# Design review: a minibinder for a Sphingomonas DUF3617 protein

The target is a DUF3617 domain-containing protein from an unclassified Sphingomonas.

Target sequence: MPRVPLFAALALPLAACGSGGPTVTATNASMAEVATKVADASAGGDMISPGRWEGTMTMHHMQMPDMDKVPPAARAQLERRMGAARPFVSCVTEEEIKAQHGFFTGEDADNKSCRYDHFTMAGGKIDAAMKCTMPTGAMTTAMTGTYSPDAYHMDMASKTEGNAAIGGMSISIDARRAGACRGTPDEH

Starting binder sequence: DDDIDFDDDDDDIVKDVYELGLIALEEPFDDDDDDEIRKRKKRELIEFVKEAKEIFKPLPKSGSGGIFGIFERIYALYTLFIKFLLKFIDSR

Predicted structure:
Amino acid sequence: MPRVPLFAALALPLAACGSGGPTVTATNASMAEVATKVADASAGGDMISPGRWEGTMTMHHMQMPDMDKVPPAARAQLERRMGAARPFVSCVTEEEIKAQHGFFTGEDADNKSCRYDHFTMAGGKIDAAMKCTMPTGAMTTAMTGTYSPDAYHMDMASKTEGNAAIGGMSISIDARRAGACRGTPDEH
Amino acid sequence: DDDIDFDDDDDDIVKDVYELGLIALEEPFDDDDDDEIRKRKKRELIEFVKEAKEIFKPLPKSGSGGIFGIFERIYALYTLFIKFLLKFIDSR
């Protein structure tokens, strides 16, 4: 039994560097802090792939301010129509993914009216909660979900408090990458 | 002319709000409304939708770049729309 293959040695350095994939953890952090951490964690590769994305947004719960003042029959029709599943198509470009804002944090990284209570992104899972201070009251938004290069699912819920009433809404988003962007309205 | 046009830059949620408003004009929010009141209410709906188009013009259209922002826009628009519909109920 004379020998072992010699070329196996080249794999060791890459395994040590890539263990665990992108991970972000932040507590009581600004939007800019989270955006920077997400951008740094994404530097070695994208969490979702660029391309044409097709999905569905569904509203699961809605308590809009003053909705209880709408007559019952009209309210029922509004709730049915607003809760209907809504398909969407979007083009995600390499430029948008490489932007300092990151895929899931948005373009308002300098926003000082909002702050993450926590933001966790690891192993294809997101768990986040954000509180915004507005002149009319506080808004809290929670997001949980999963992602891969070709699909994501997000559950989001928000509550607001204001002069008139407490409101709340929850939605889910399911999306899959379905092809190239060429020939779509969102191209470029 | 009491009409409104949508183009490719207009947010789909604003288009849906216009359709909901048209349905509300046909539903009996108030069975006492005559044709002149309904015509005035349609003009008011069109004015609301025109304002909403300007307020809610899309930021970058990638859903991936602003999922929190998309959610907040939907909530804000629906909140404004409910307040607007209550004017229909109160107005003669």
């Amino acid at each position: 039994m004379p020998r072992v293959p010699l070329f196996a040695a080249l794999a060791l350095p890459l395994a040590a560097c890539g263990s665990g994939g992108p991970t972000v953890t932040a507590t009581n952090a600004s939007m800019a802090e989270v955006a920077t951490k997400v951008a740094d964690a994404s530097a070695g590769g994208d969490m979702i792939s660029p391309g044409r994305w097709e999905g569905t947004m569904t509203m699961h719960h809605m308590q809009m301010p003053d909705m209880d003042k709408v007559p019952p029959a009209a309210r029922a029709q509004l709730e049915r129509r607003m809760g209907a599943a809504r398909p969407f198509v979007s083009c995600v470009t390499e430029e948008e993914i490489k932007a300092q804002h990151g895929f899931f944090t948005g373009e308002d990284a300098d926003n000082k009216s909002c702050r993450y209570d926590h933001f966790t992104m690891a192993g294809g899972k997101i768990d986040a909660a954000m509180k915004c201070t507005m002149p009319t009251g506080a808004m809290t938004t929670a997001m949980t979900g999963t992602y891969s290069p070709d699909a994501y699912h997000m559950d989001m819920a928000s509550k607001t408090e204001g002069n008139a009433a407490i409101g709340g809404m929850s939605i889910s988003i399911d999306a899959r990458r379905a092809g190239a962007c060429r020939g779509t309205p969102d191209e470029h | 002319d009491d009409d409104i046009d949508f183009d490719d830059d207009d947010d789909d949620i604003v288009k849906d709000v216009y359709e909901l408003g048209l349905i509300a004009l046909e539903e009996p929010f108030d069975d006492d409304d005559d044709d002149e009141i309904r015509k005035r209410k349609k003009r008011e709906l069109i004015e609301f939708v025109k304002e909403a188009k300007e307020i809610f013009k899309p930021l970058p259209k990638s859903g991936s770049g602003g999922i929190f922002g998309i959610f907040e826009r939907i909530y804000a628009l629906y909140t404004l729309f409910i307040k607007f519909l209550l004017k229909f109920i109160d107005s003669r």

All structures here are computed models of target and binder, and the binding outcomes drawn from them are predictions, not measurements.

## 1. I13M and E72F

In a word, the predicted effect of I13M with E72F is neutral. Binder Met13 rests against target Arg86 as isoleucine does. Phe72 settles onto target Met130 and Met139, which glutamate only grazes, but the added hydrophobic contact brings no net gain. The starting design remains the running best.

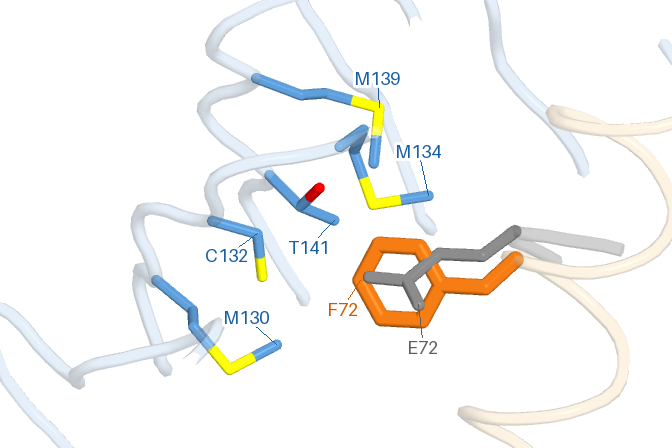
E72F, with the old side chain in gray, the new one in orange, and target residues including Met130 and Met139 in blue. Each close-up shows one of several predicted models, with close polar atoms joined by dashes; the description keeps to bonds found in a majority of the models.

## 2. S62A and I82V

With S62A and I82V, the binder is expected to bind about as well as before. Its loop residue Ala62 meets target Glu96, Gln100 and Phe103, where serine only brushes Glu96. The shorter Val82 keeps target Met64 and Met67 but loses Asp66. Neither mutation is kept.

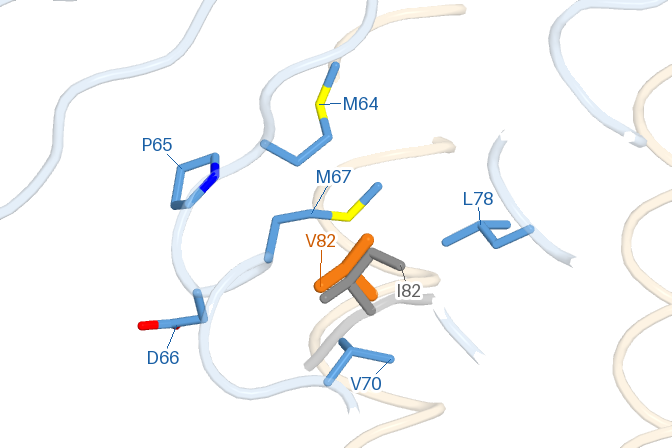
I82V beside target Met64, Asp66 and Met67.

## 3. L20V and I67P

Together, L20V and I67P are predicted to strengthen binding. In binder helix 1, Val20 keeps target Leu78 and trades Arg81 for Ala74 and Gln77. In helix 3, Pro67 retains the target's aromatic Phe103, Phe104 and Tyr152 and adds Met154.

The binder also shifts on the target. Compact nonpolar side chains may let it seat better, though the two contributions cannot be separated. Both mutations carry forward.

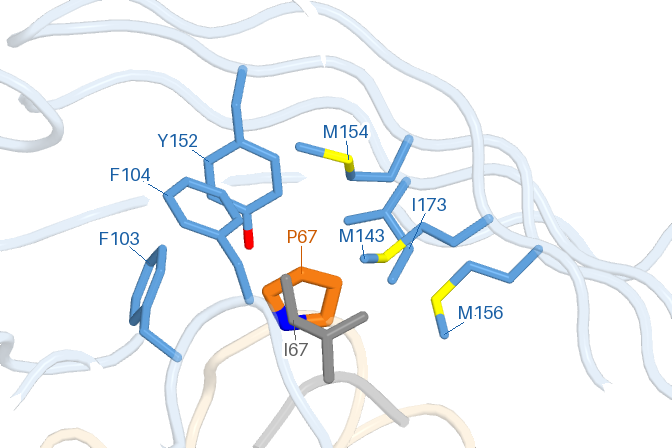
I67P among target Phe103, Phe104, Tyr152 and Met154.

## 4. I13W and I82L

Predicted affinity for I13W with I82L shows no real departure from the running best. The bulky binder Trp13 reaches target Met57 and Met59 as well as Arg86, and Leu82 adds target Ala165 to Met64. Broader contact does not pay here, and both are set aside.

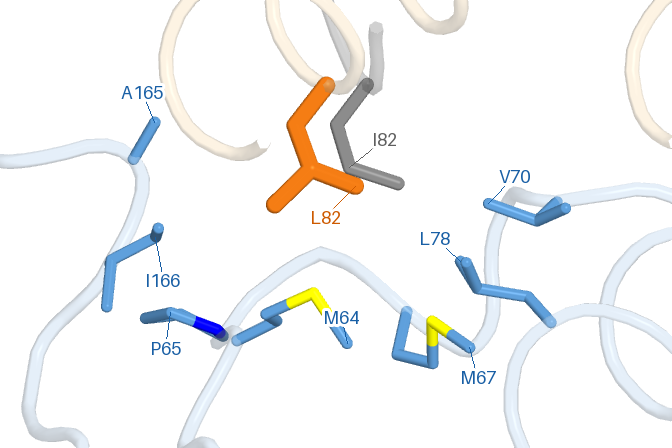
I82L near target Met64 and Ala165.

## 5. F71L and Y75H

Swapping in F71L and Y75H is expected to leave an equally good binder. Its Leu71 loses target Ala157 and Ser158 but holds Met156, Met169 and Ile171, while His75 touches target Met169 as tyrosine does. This suggests that an aliphatic side chain can serve at position 71. The running best stands.

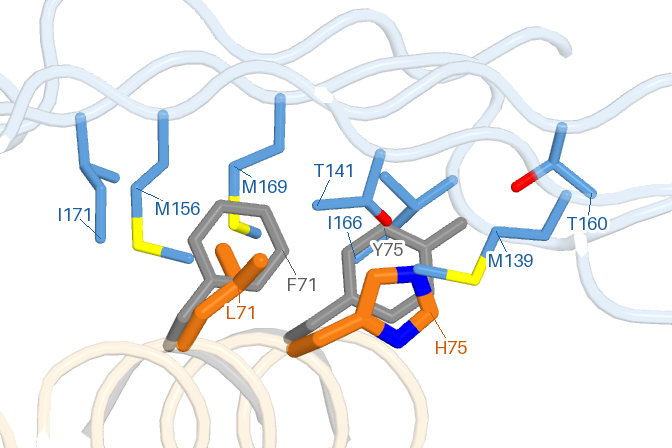
F71L and Y75H with target Met156, Met169 and Ile171.

## 6. D9T and E72I

The D9T and E72I variant outperforms the running best in predicted binding. Binder Asp9 lies near the like charge of target Asp186, whereas neutral Thr9 just brushes Pro185. Ile72 grazes target Met139, where glutamate has no lasting contact. Binder Tyr75 and Tyr78 also gain hydrogen bonds to target Thr160 and Arg86, respectively.

Relief of charge repulsion is a plausible cause, but neither mutation is tested alone. Both carry forward.

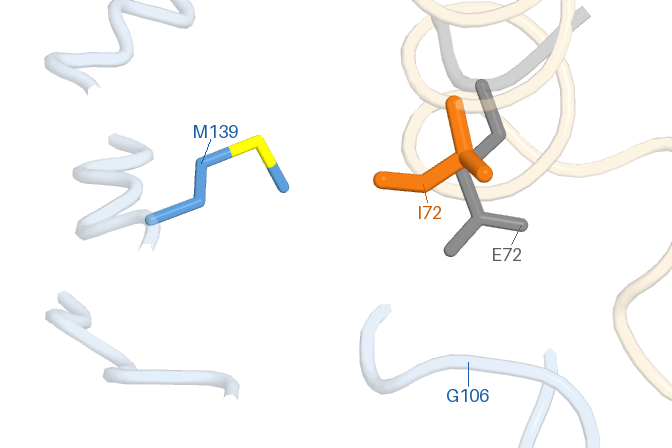
E72I near target Gly106 and Met139.

## 7. F71Y and F81D

The one-word prediction for F71Y with F81D is worse. Binder Tyr71 keeps most of the ring's packing and forms hydrogen bonds to target Ser158 and the backbone of Met169. Asp81, however, scarcely reaches target Leu78, which Phe81 covers.

Losing that hydrophobic contact may outweigh the new bonds, although burying a hydroxyl could also carry a cost. Both are dropped.

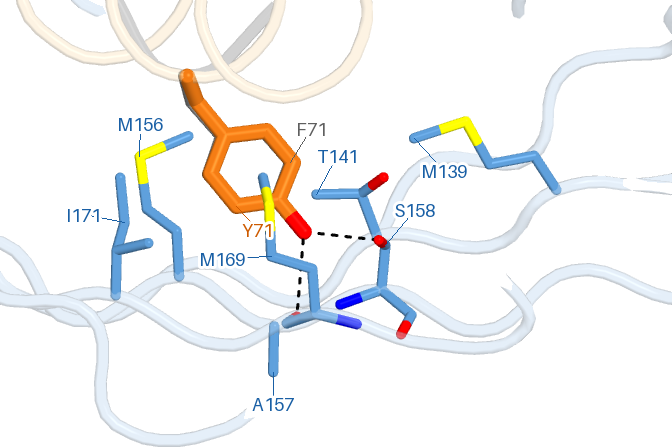
F71Y against target Met156, Ser158 and Met169.

## 8. E19D and S64R

As for E19D with S64R, modeled binding ends up about where it was. Binder Asp19, though shorter than glutamate, preserves the salt bridge to target Arg81. In the binder loop, Ser64 brushes target Glu96 while Arg64 finds no stable partner. The variant is not adopted.

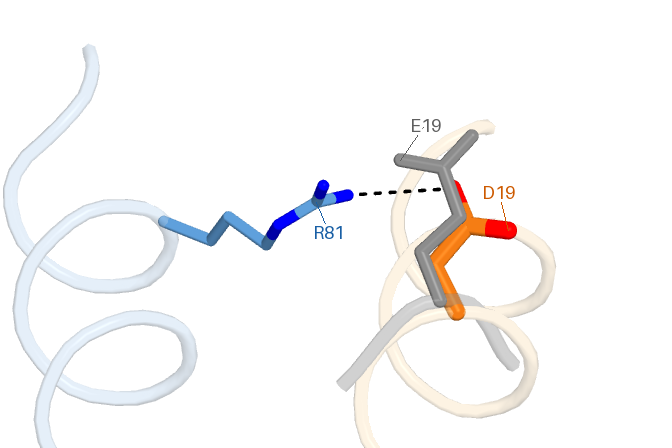
E19D beside target Arg81.

## 9. P67A and I70D

P67A with I70D is predicted to leave binding essentially unchanged. Binder Ala67 leaves the target patch around Phe103, Phe104 and Tyr152 for Phe88 and Ile173, previously the partners of binder Ile70. Asp70 only skims target Met57 and Phe88.

The binder repositions: its Asp11 replaces Asp16 in the salt bridge to target Arg86, and its Phe68 forms a backbone hydrogen bond with target Phe104. These may offset the lost packing. Neither mutation is kept.

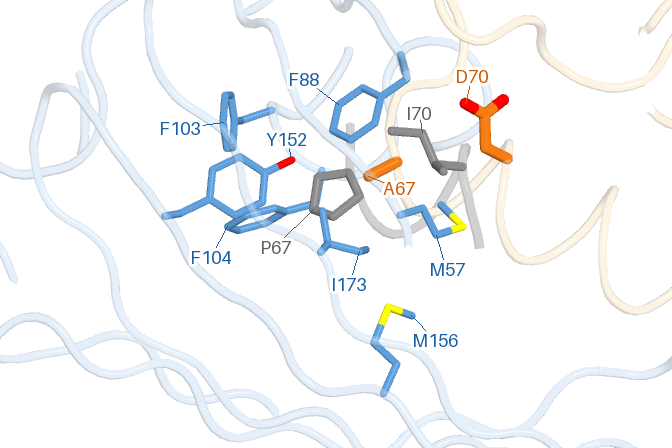
P67A and I70D with target Phe88, Phe103, Phe104 and Ile173.

## 10. S64R and Y78L

Predicted affinity for S64R with Y78L improves on the running best. Binder Tyr78 contacts target Met59, Met62, Leu78 and Met82 and hydrogen-bonds to Arg86. Leucine gives up that bond and nestles among target Met62, Met64 and Met82. Binder Ile13, Tyr75 and Ile82 each gain methionine contacts too, while Arg64 only brushes target Glu96 and Glu107.

Since S64R brings no gain alongside E19D, a better fit of leucine among flexible methionines is the likelier explanation, though unproven. Both mutations carry forward.

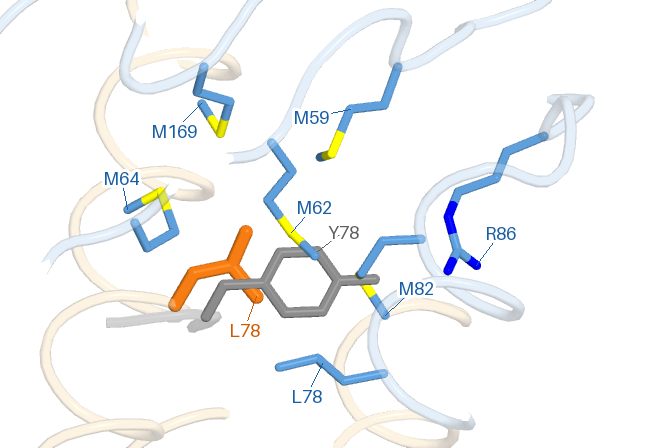
Y78L among target Met62, Met64, Met82 and Arg86.

## 11. I13M and A76E

Introducing I13M and A76E leaves the binder about equally strong in the predictions. Its Met13 has the same target partners as isoleucine, Met82 and Arg86. Ala76 hardly reaches target Met134 and Glu76 makes no lasting contact, so the charge probably sits outside the interface. The running best is unchanged.

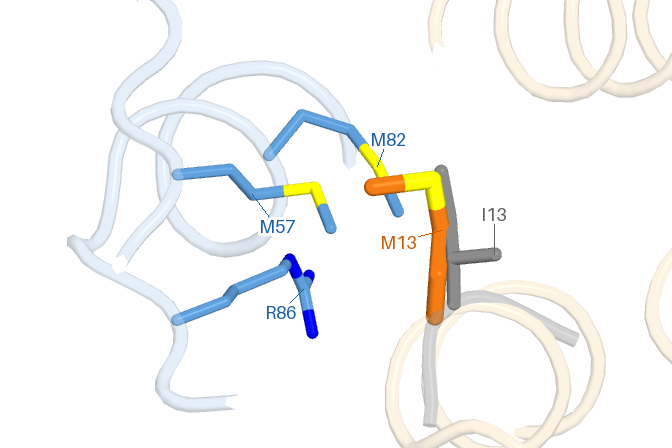
I13M near target Met82 and Arg86.

## 12. E27G and F81R

In predicted binding, the E27G and F81R variant falls far below the running best. Binder Gly27 loses the loop's contacts with target Pro71 and Ala73. At binder position 81, arginine abandons target Leu78 and brings positive charge close to the target's Arg81 and Arg86. The binder shifts, and its Ile13 loses target Met82 and Arg86.

Repulsion and lost packing are plausible causes, and glycine may also loosen the loop. Both are dropped.

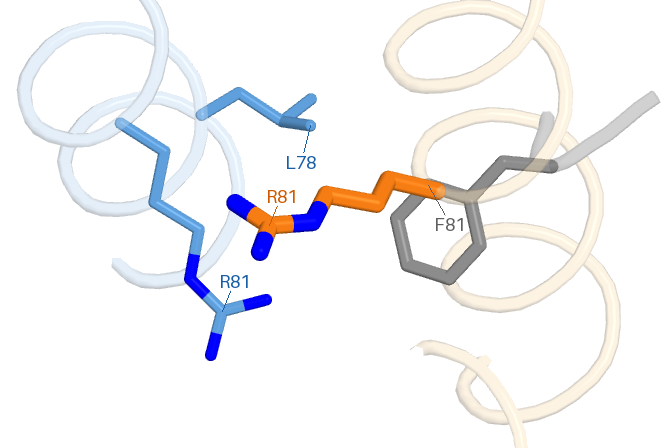
Binder F81R beside target Leu78 and Arg81.

## 13. T9P and Y75F

Neutral sums up the prediction for T9P with Y75F. Neither residue at binder position 9 holds onto the target. Phe75 keeps target Met64, Met139 and Met169 and exchanges Ser158 for Thr160, suggesting that the tyrosine hydroxyl is dispensable. The variant is set aside.

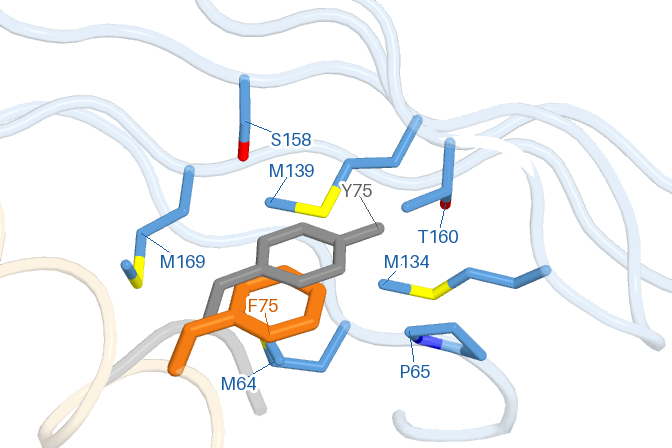
Y75F among target Met64, Met139, Thr160 and Met169.

## 14. I13M and T79M

With I13M and T79M, the binder ends up with much the same predicted affinity. Its Met13 again lies against target Met82 and Arg86. In helix 3, Met79 trades target Thr136 for Met64 and Pro65, apparently an even exchange. Neither mutation is kept.

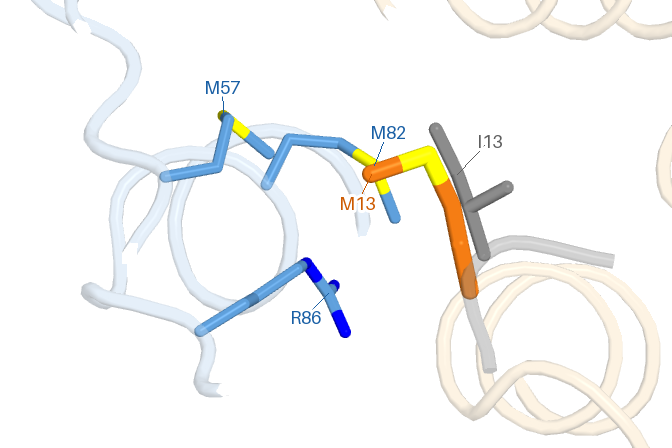
I13M with target Met57, Met82 and Arg86.

## 15. T9P and V17L

T9P with V17L is predicted to make little difference to binding. Binder Pro9 again has no stable target partner. Leu17 reaches target Met82, which valine does not, but the extra contact yields no evident benefit. The running best stands.

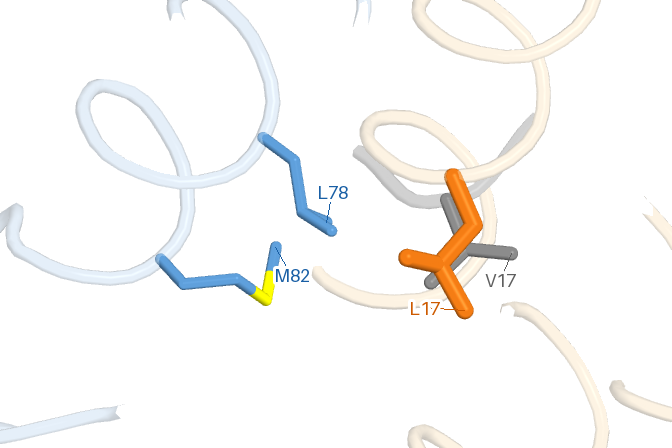
V17L near target Leu78 and Met82.

## Final design

The overall best is variant 10, which carries D9T, L20V, S64R, I67P, E72I and Y78L. It is predicted to bind far better than the start, and its interface is modeled with confidence.

Final binder sequence: DDDIDFDDTDDDIVKDVYEVGLIALEEPFDDDDDDEIRKRKKRELIEFVKEAKEIFKPLPKSGRGGPFGIFIRIYALLTLFIKFLLKFIDSR

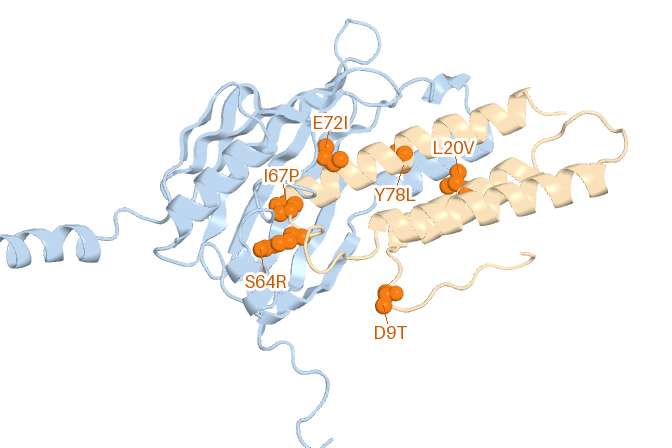
The final complex, with the target in pale blue, the binder in pale orange, and side chains that differ from the start as orange spheres.

## What this target wants

The predictions favor a nonpolar face on binder helix 3, laid across the target's methionine-rich surface. Binder Pro67 meets target Phe103, Phe104 and Tyr152, while Phe68, Phe71, Ile74 and Tyr75 cover strand methionines. Binder Leu78 and Ile82 gather around target Met64. Fit seems to matter more than bulk: improved variants carry compact residues at 20, 67 and 78, and larger ones at 13, 17 and 79 bring no gain. Position 71 tolerates leucine, 75 tolerates histidine or phenylalanine, and even Ala67 with Asp70 is accommodated in a shifted complex.

On helix 1, the favored design sets Val20 and Ile23 against the target helix around Gln77, with acidic Asp16 pairing with target Arg81 and Arg86.

The predictions also favor keeping hydrophobic Phe81 against target Leu78, and Glu27 against target Pro71 and Ala73. They argue against an acid at binder position 9 and, above all, a charge at binder position 81, which both weakened variants share. Because every variant pairs two mutations, these single-position preferences remain inferences.